# Mutating a nanobody against a PAS domain-containing protein

The target was a PAS domain-containing protein from Spirosoma, possibly a single domain of it.

Target: MNPGKEYAAMIREQNKSAQILPLCMAWEFMPRPIQRTVHYESETLNKLARTNRWQLPSVLRQLMGQPEWALIVTDPWQIIQYVNEPFELMTGYNRDEVIGWKPSFLQGAQTDVAARQRMKLAIEQEKPNKEMVLNYHKDGSTYWCDITIFPVRNDRQQLVNFIALEQEMVL

Starting nanobody, numbered sequentially along the chain: EVQLQASGGGLVQAGGSLRLSCAASRSILDFLSMGWYRQAPGKQRELVASINRAGALNYPDSVKGRFAISRDNAENTVYLQMNSLKPEDTAVYYCNTLTSDYEKFWGQGTQVTVSS

Predicted complex (target, then binder):
């Protein structure tokens, strides 16, 4: 059983409960840590979207609505601005430690060079890209990662971010 | 609304040193990250150094070991110490910040020119 997949399913279920269950006295015994986690991440993504005036492609918006994805938001220079809790659980890195790094820190000696070059080229061309790459957890163990990267533009068609959606593959 | 004022640029001989300063108009304690970027004529702007709220540092290989970013929270200022300067370090240098509201602000550039 993939822990990241089970976690994503749990987040989706709790997200539905939190959105359906208003913050009223009838629901005061709800599990606050799970509910709080879902609320915070949703609010942060909304703040990022407003601040950067995102014009999301519909496919990206649909994928971001699925809570099982590990998510990375970078600026145009690939500097991490935000990661979600599924990313933290999948990789072993905390959000606060990776802000300001480049996502390539997850790659290492066993990562396919050709896949790294294809991702680099797609980013330079500001095009969507999908790769399966070998990444490294914080403890140094490897995992196969399905990565889809989208360029994100604002309402003036200027590149403002890249959003990566990532999932650990069970192999 | 954050204003960033970069200063400390100038002309320096190869092998020399400069220290850039980036003063913020408010407290920098809760900024998620602050960084220095540079843009040489005909080239894209590139990261030179960053420091995040947890104190983690990031440098590209081209400057690692020669440049050091630091911050002074009491002065609301971020510094870039540049040592062993080379002509290829010639560029306009910009500082920026990512605030806790996920807003990015840029300072005005300061010119660094390294003569051979």
């Amino acid at each position: 059983m993939n822990p990241g997949k089970e976690y994503a399913a749990m987040i989706r279920e709790q997200n539905k409960s939190a959105q359906i269950l208003p913050l009223c006295m009838a629901w005061e015994f709800m599990p606050r840590p799970i509910q709080r986690t879902v609320h915070y991440e949703s609010e942060t993504l909304n703040k990022l979207a407003r601040t950067n005036r995102w014009q999301l492609p519909s496919v990206l918006r649909q994928l971001m609505g699925q809570p099982e994805w590990a998510l990375i938001v970078t600026d145009p220079w690939q500097i991490i601005q935000y990661v979600n809790e599924p990313f933290e659980l999948m990789t072993g890195y905390n959000r606060d430690e990776v802000i300001g790094w480049k996502p390539s820190f997850l790659q290492g000696a066993q990562t396919d060079v050709a896949a790294r070059q294809r991702m680099k080229l797609a980013i330079e061309q500001e095009k969507p890209n999908k790769e399966m790459v070998l990444n490294y957890h914080k403890d140094g163990s490897t995992y196969w990662c399905d990565i889809t990267i989208f360029p994100v533009r604002n309402d003036r068609q200027q590149l403002v971010n890249f959003i990566a959606l990532e999932q650990e593959m069970v192999l | 609304e954050v204003q960033l004022q970069a200063s400390g640029g100038g002309l320096v001989q190869a092998g020399g040193s400069l220290r850039l300063s980036c003063a913020a108009s408010r407290s920098i304690l809760d900024f998620l990250s602050m960084g220095w970027y540079r843009q040489a004529p005909g080239k894209q702007r590139e990261l030179v150094a960053s420091i995040n709220r947890a104190g983690a540092l990031n440098y590209p290989d081209s400057v690692k070991g020669r440049f050091a970013i630091s911050r002074d929270n009491a002065e609301n200022t971020v510094y870039l110490q540049m040592n062993s300067l080379k002509p290829e370090d010639t560029a306009v240098y910009y500082c920026n910040t990512l605030t806790s509201d996920y807003e990015k602000f840029w300072g005005q550039g300061t010119q660094v020119t390294v003569s051979s």

All structures were models, and their effects on binding were computed rather than measured.

## CDR3 and the target's helix

Step 1 paired Asp101→Glu with Glu103→His and left predicted binding about level with the parent, the best design so far. Binder position 101 traded a salt bridge with target Lys47 for a backbone hydrogen bond to target Thr51, against which His103 packed as glutamate had. Gains and losses elsewhere may have balanced out, and the parent stayed.

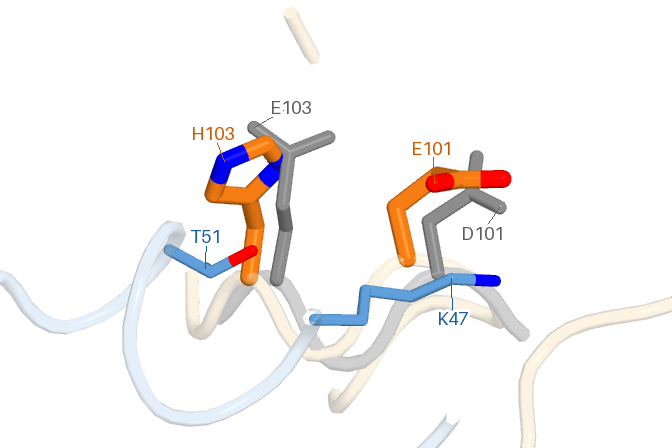
Asp101→Glu and Glu103→His beside target Lys47 and Thr51, with old side chains gray, new ones orange and target residues blue. These views use one predicted model apiece and draw its polar contacts as dashes; the text counts only contacts that most of the models share.

Step 2 brought Tyr102→His, which hurt predicted binding and was dropped. Both rings packed against target Thr44, Leu48 and Tyr82, but the smaller, more polar histidine probably covered this partly hydrophobic patch less well.

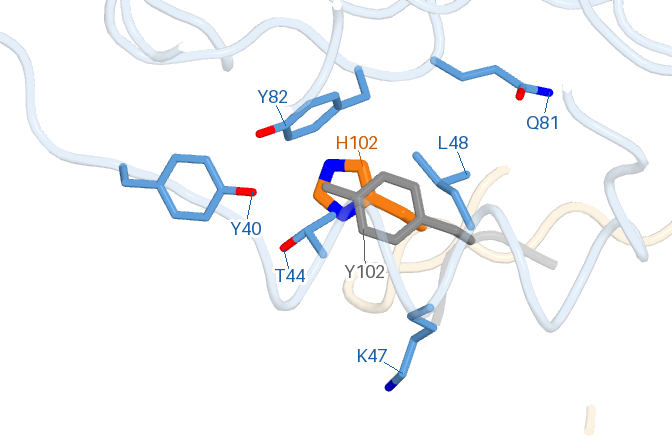
Tyr102→His among target Thr44, Lys47, Leu48 and Tyr82.

Were the binder to take on Glu103→His alone, as in step 3, the expected result would be weaker binding. Either side chain rested on target Thr51, so the contacts did not explain the loss. The parent was retained.

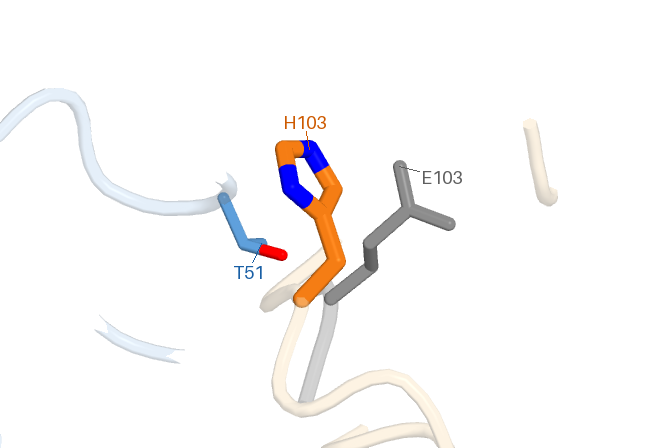
Glu103→His next to target Thr51.

Tyr102→Ser, in step 4, appeared to hurt modelled binding badly and was rejected. The variant could not be placed reliably on the target, presumably because serine was too short to replace the ring's packing against target Thr44, Leu48 and Tyr82.

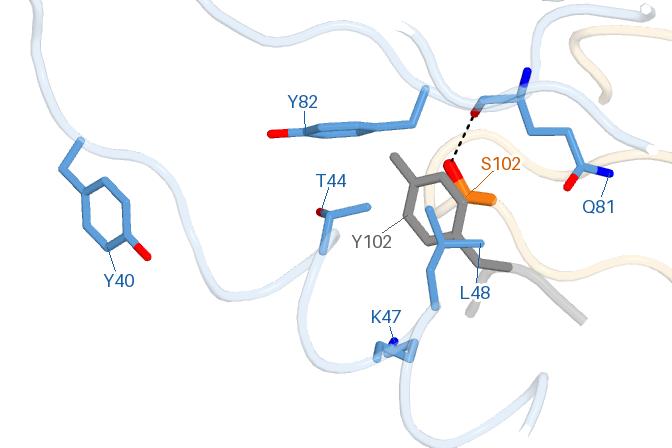
Tyr102→Ser with target Thr44, Leu48, Tyr82 and their neighbors.

## Around the target's strand and loop

Step 5 tried Leu57→Lys in CDR2, which hardly moved predicted binding. Leucine had only grazed target Trp101 and lysine found no lasting partner, so little seemed to depend on this side chain. Leucine stayed.

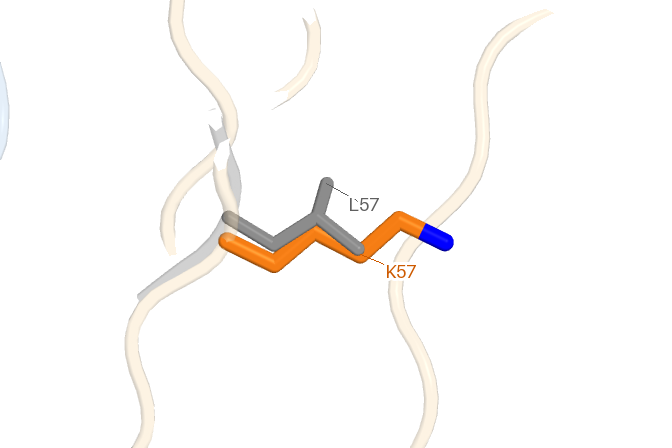
Leu57→Lys, with no target residue near enough to draw.

Next came Leu98→Lys in CDR3, at step 6. It sharply reduced predicted binding and was discarded. Leucine had packed on Gln81 in a target strand, whereas the variant had no dependable binding geometry. Burying a charge there may have been too costly.

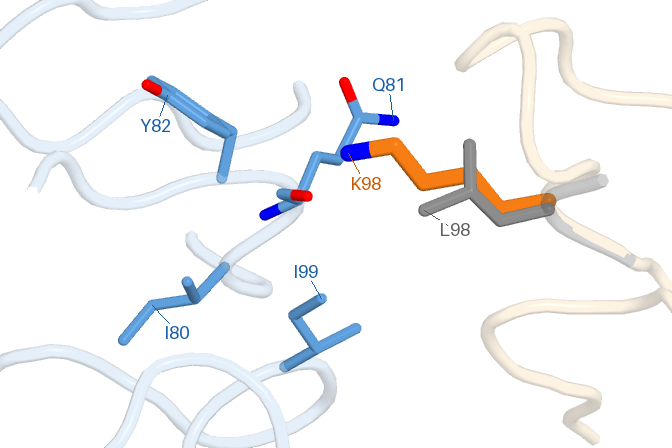
Leu98→Lys laid onto the parent's pose, near target Gln81, Tyr82 and Ile99.

With Leu32→Phe in CDR1 and Asn52→His in CDR2, step 7 gave a large computed loss of binding. Leu32 had packed on target Ile99, and Asn52 had hydrogen-bonded to the backbone of target Asp96, Glu97 and Ile99. No convincing complex emerged. Either bulkier ring could have crowded this surface, and neither was kept.

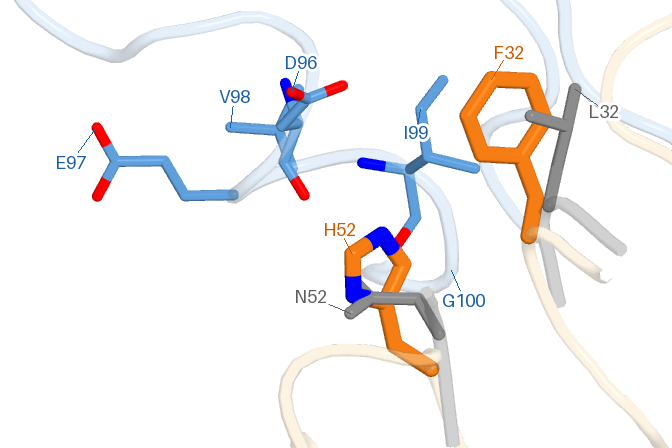
Asn52→His and Leu32→Phe along target Asp96 to Gly100.

## CDR3 from target Lys47 to Asp75

Ser100→Leu, in step 8, seemed to weaken modelled binding and was set aside. Serine had just brushed target Lys47, and leucine made no consistent contact. Binder Arg53 also lost its salt bridge to target Asp96, hinting at an indirect effect on how the nanobody sat.

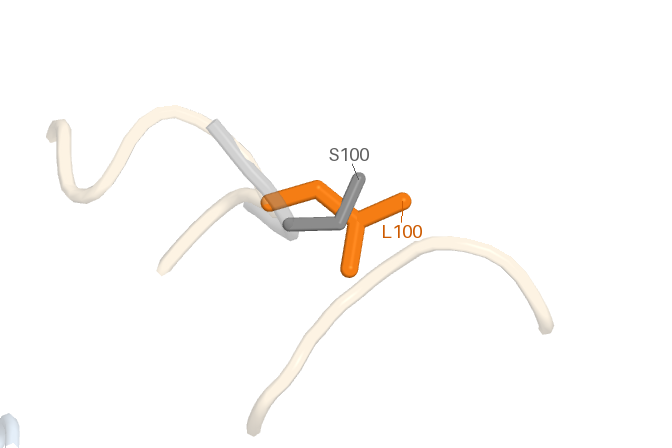
Ser100→Leu, with no target residue within drawing range.

Step 9 combined Glu103→His with Lys104→Gln and improved predicted binding. His103 still packed on target Thr51, while Gln104 replaced a salt bridge to target Asp75 with a hydrogen bond. Elsewhere, binder Tyr37 gained packing on target Ile79 and binder Leu57 a backbone hydrogen bond to target Trp101, while binder Leu32, Asn52 and Arg53 each lost a contact.

Since His103 alone had been unfavorable, Gln104 apparently made the difference, perhaps because a neutral amide is cheaper to bury than a charge. Both mutations entered the new parent.

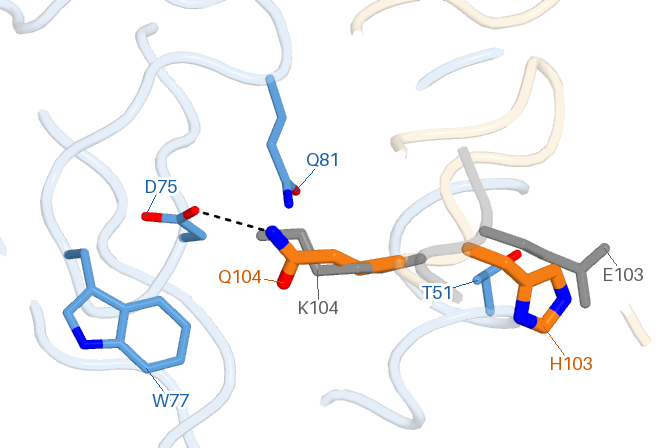
Lys104→Gln and Glu103→His with target Thr51, Asp75, Trp77 and Gln81.

Step 10 took up Phe31→Ala and His103→Arg. They made little difference to predicted binding and were not adopted. Position 31 in CDR1 had no stable target contact with either residue, and arginine packed on target Thr51 just as histidine had.

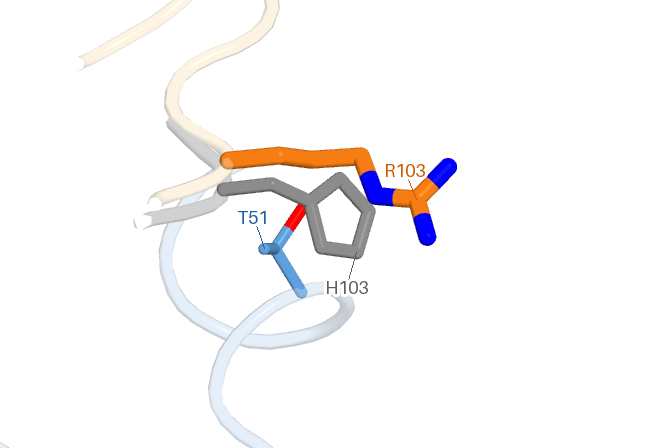
His103→Arg beside target Thr51.

Adding Ser100→Glu and Gln104→His in step 11 resulted in far weaker predicted binding, so the parent stood. The model lost any well-defined pose. Histidine may have failed to reproduce Gln104's hydrogen bond to target Asp75, but glutamate, replacing a serine that only skimmed target Lys47, could also have been responsible.

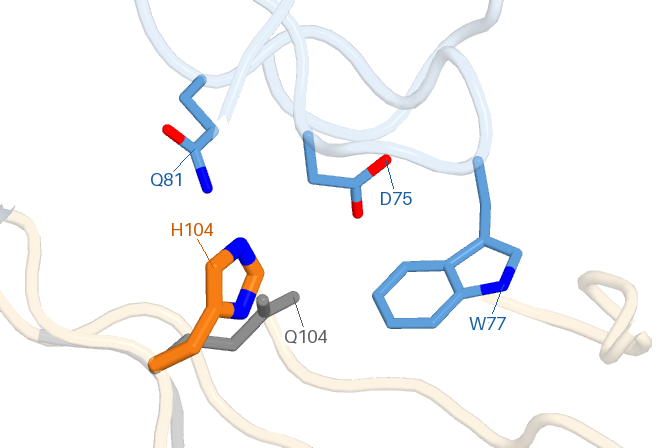
Gln104→His near target Asp75, Trp77 and Gln81.

## The CDR2 and CDR3 flanks

Asn58→Ser and Asp101→Glu, in step 12, appeared to help modelled binding, and both were carried forward. Ser58 kept asparagine's packing on target Trp101 but gave up its hydrogen bond to the target Gly100 backbone. Glu101 retained the backbone hydrogen bond that this parent's aspartate made to target Thr51, and added packing and a salt bridge with target Lys47. Glutamate's extra reach was a plausible cause, although neither mutation was tested alone.

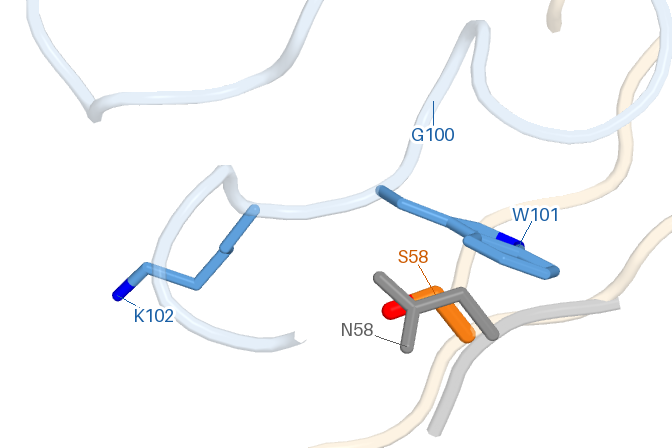
Asn58→Ser beside target Gly100, Trp101 and Lys102.

Step 13 introduced Leu32→Ala and Glu101→His, which severely impaired predicted binding and were abandoned. No trustworthy arrangement was found. Leu32 had by then been only lightly touching target Ile99, while Glu101 had engaged target Lys47 and Thr51. Removing the charge pair was therefore the likelier cause, though unproven.

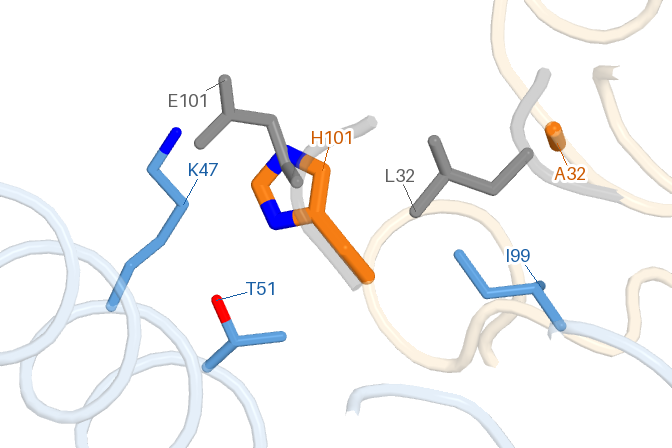
Glu101→His and Leu32→Ala laid onto the parent's pose, with target Lys47, Thr51 and Ile99.

Step 14 turned to Ala56→Ser. It strengthened predicted binding and became part of the parent. Alanine had packed on target Glu97 and Trp101; serine kept only the Glu97 packing but added a hydrogen bond to that residue's backbone. A hydroxyl probably suited this spot by supplying a polar partner with little added bulk.

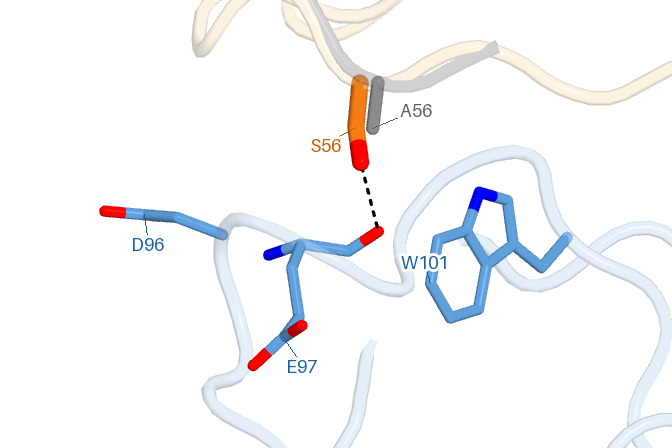
Ala56→Ser near target Asp96, Glu97 and Trp101.

Taking on Ser58→Asp and Leu98→Met in step 15 led to a steep fall in computed binding, and both were rejected. Asp58 still packed on target Trp101 and gained a hydrogen bond to the target Lys102 backbone, while Met98 still packed on target Gln81. However, framework Tyr37 lost its hydrogen bond to target Asp75. That may have mattered, but could not be traced to either mutation.

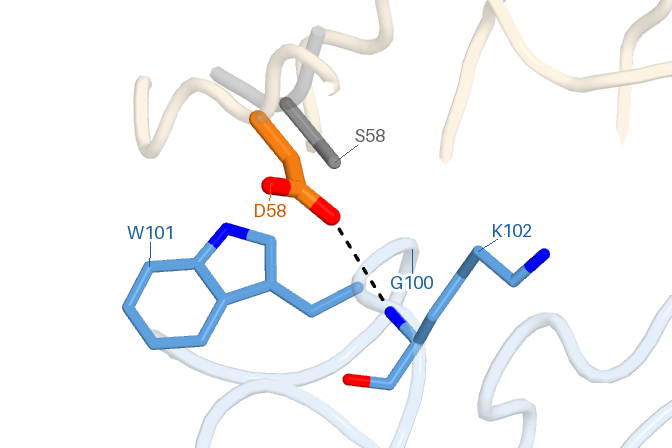
Ser58→Asp with target Gly100, Trp101 and Lys102.

Ser56→Arg with Ser100→Asp, in step 16, looked far worse for predicted binding, leaving the parent in place. Arg56 packed on target Glu97 and formed a salt bridge with it, but lacked serine's backbone hydrogen bond and came close to target Lys138. Repulsion between those positive charges may have outweighed the new pairing. Asp100 remained at the fringe of target Lys47, though its share of the loss was unknown.

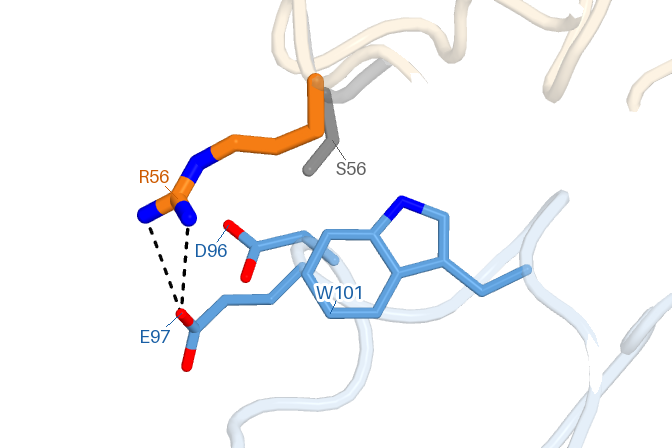
Ser56→Arg near target Asp96, Glu97 and Trp101.

Step 17 joined Leu57→Val to Tyr102→Leu, which greatly lowered predicted binding and were not kept. Val57 lost the backbone hydrogen bond to target Trp101. Tyr102 had spanned target Thr44, Lys47 and Leu48, but leucine reached only Leu48. Binder Ser56 also lost its hold on target Glu97, and binder Glu101 its hydrogen bond to target Thr51. The reduced packing fitted the earlier results at position 102, although valine may have contributed.

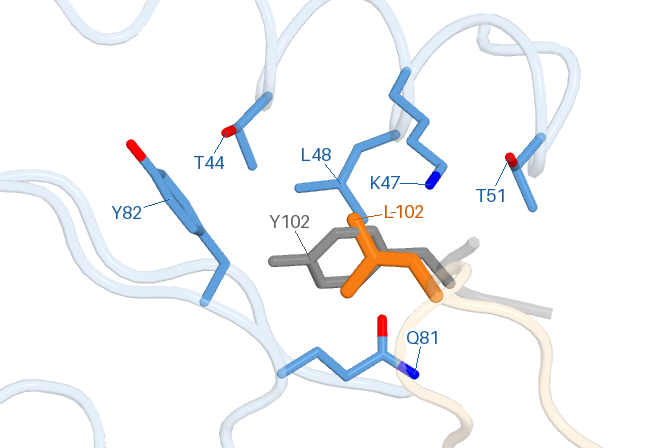
Tyr102→Leu among target Thr44, Lys47, Leu48 and nearby residues.

## The whole interface

The best design came from step 14 and carried Ala56→Ser, Asn58→Ser, Asp101→Glu, Glu103→His and Lys104→Gln. Its interface was modelled with confidence, and its predicted binding was far better than at the start.

Final nanobody: EVQLQASGGGLVQAGGSLRLSCAASRSILDFLSMGWYRQAPGKQRELVASINRAGSLSYPDSVKGRFAISRDNAENTVYLQMNSLKPEDTAVYYCNTLTSEYHQFWGQGTQVTVSS

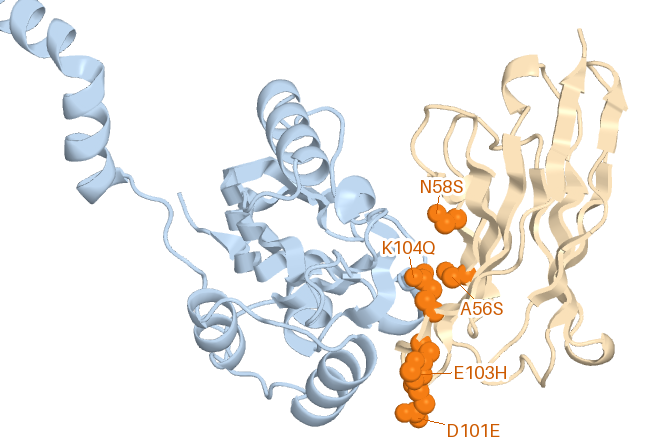
The final complex, with the target pale blue, the binder pale orange and side chains that differ from the start as orange spheres.

In CDR3, the predictions favored a large aromatic tyrosine at 102 against the target's helix, leucine at 98 on target Gln81, and a neutral amide at 104 facing target Asp75. The best design also had a long acidic side chain at 101 reaching target Lys47, while position 103 packed on target Thr51 with any residue tried.

In CDR2, they favored small polar residues. Binder Ser50, Asn52 and Ser56 hydrogen-bonded to the target backbone between Asp96 and Gly100, with binder Leu57 and Ser58 engaging target Trp101. Framework Tyr37, Arg45, Leu47 and Trp106, never mutated, covered target Asp75, Trp77 and Ile79.

The predictions argued against shrinking binder Tyr102, putting lysine at 98 or replacing Ser100 with leucine. Less certainly, because they came in pairs, they disfavored histidine at 52, 101 or 104, aspartate at 58, and arginine at 56, where a salt bridge came with a like-charged neighbor.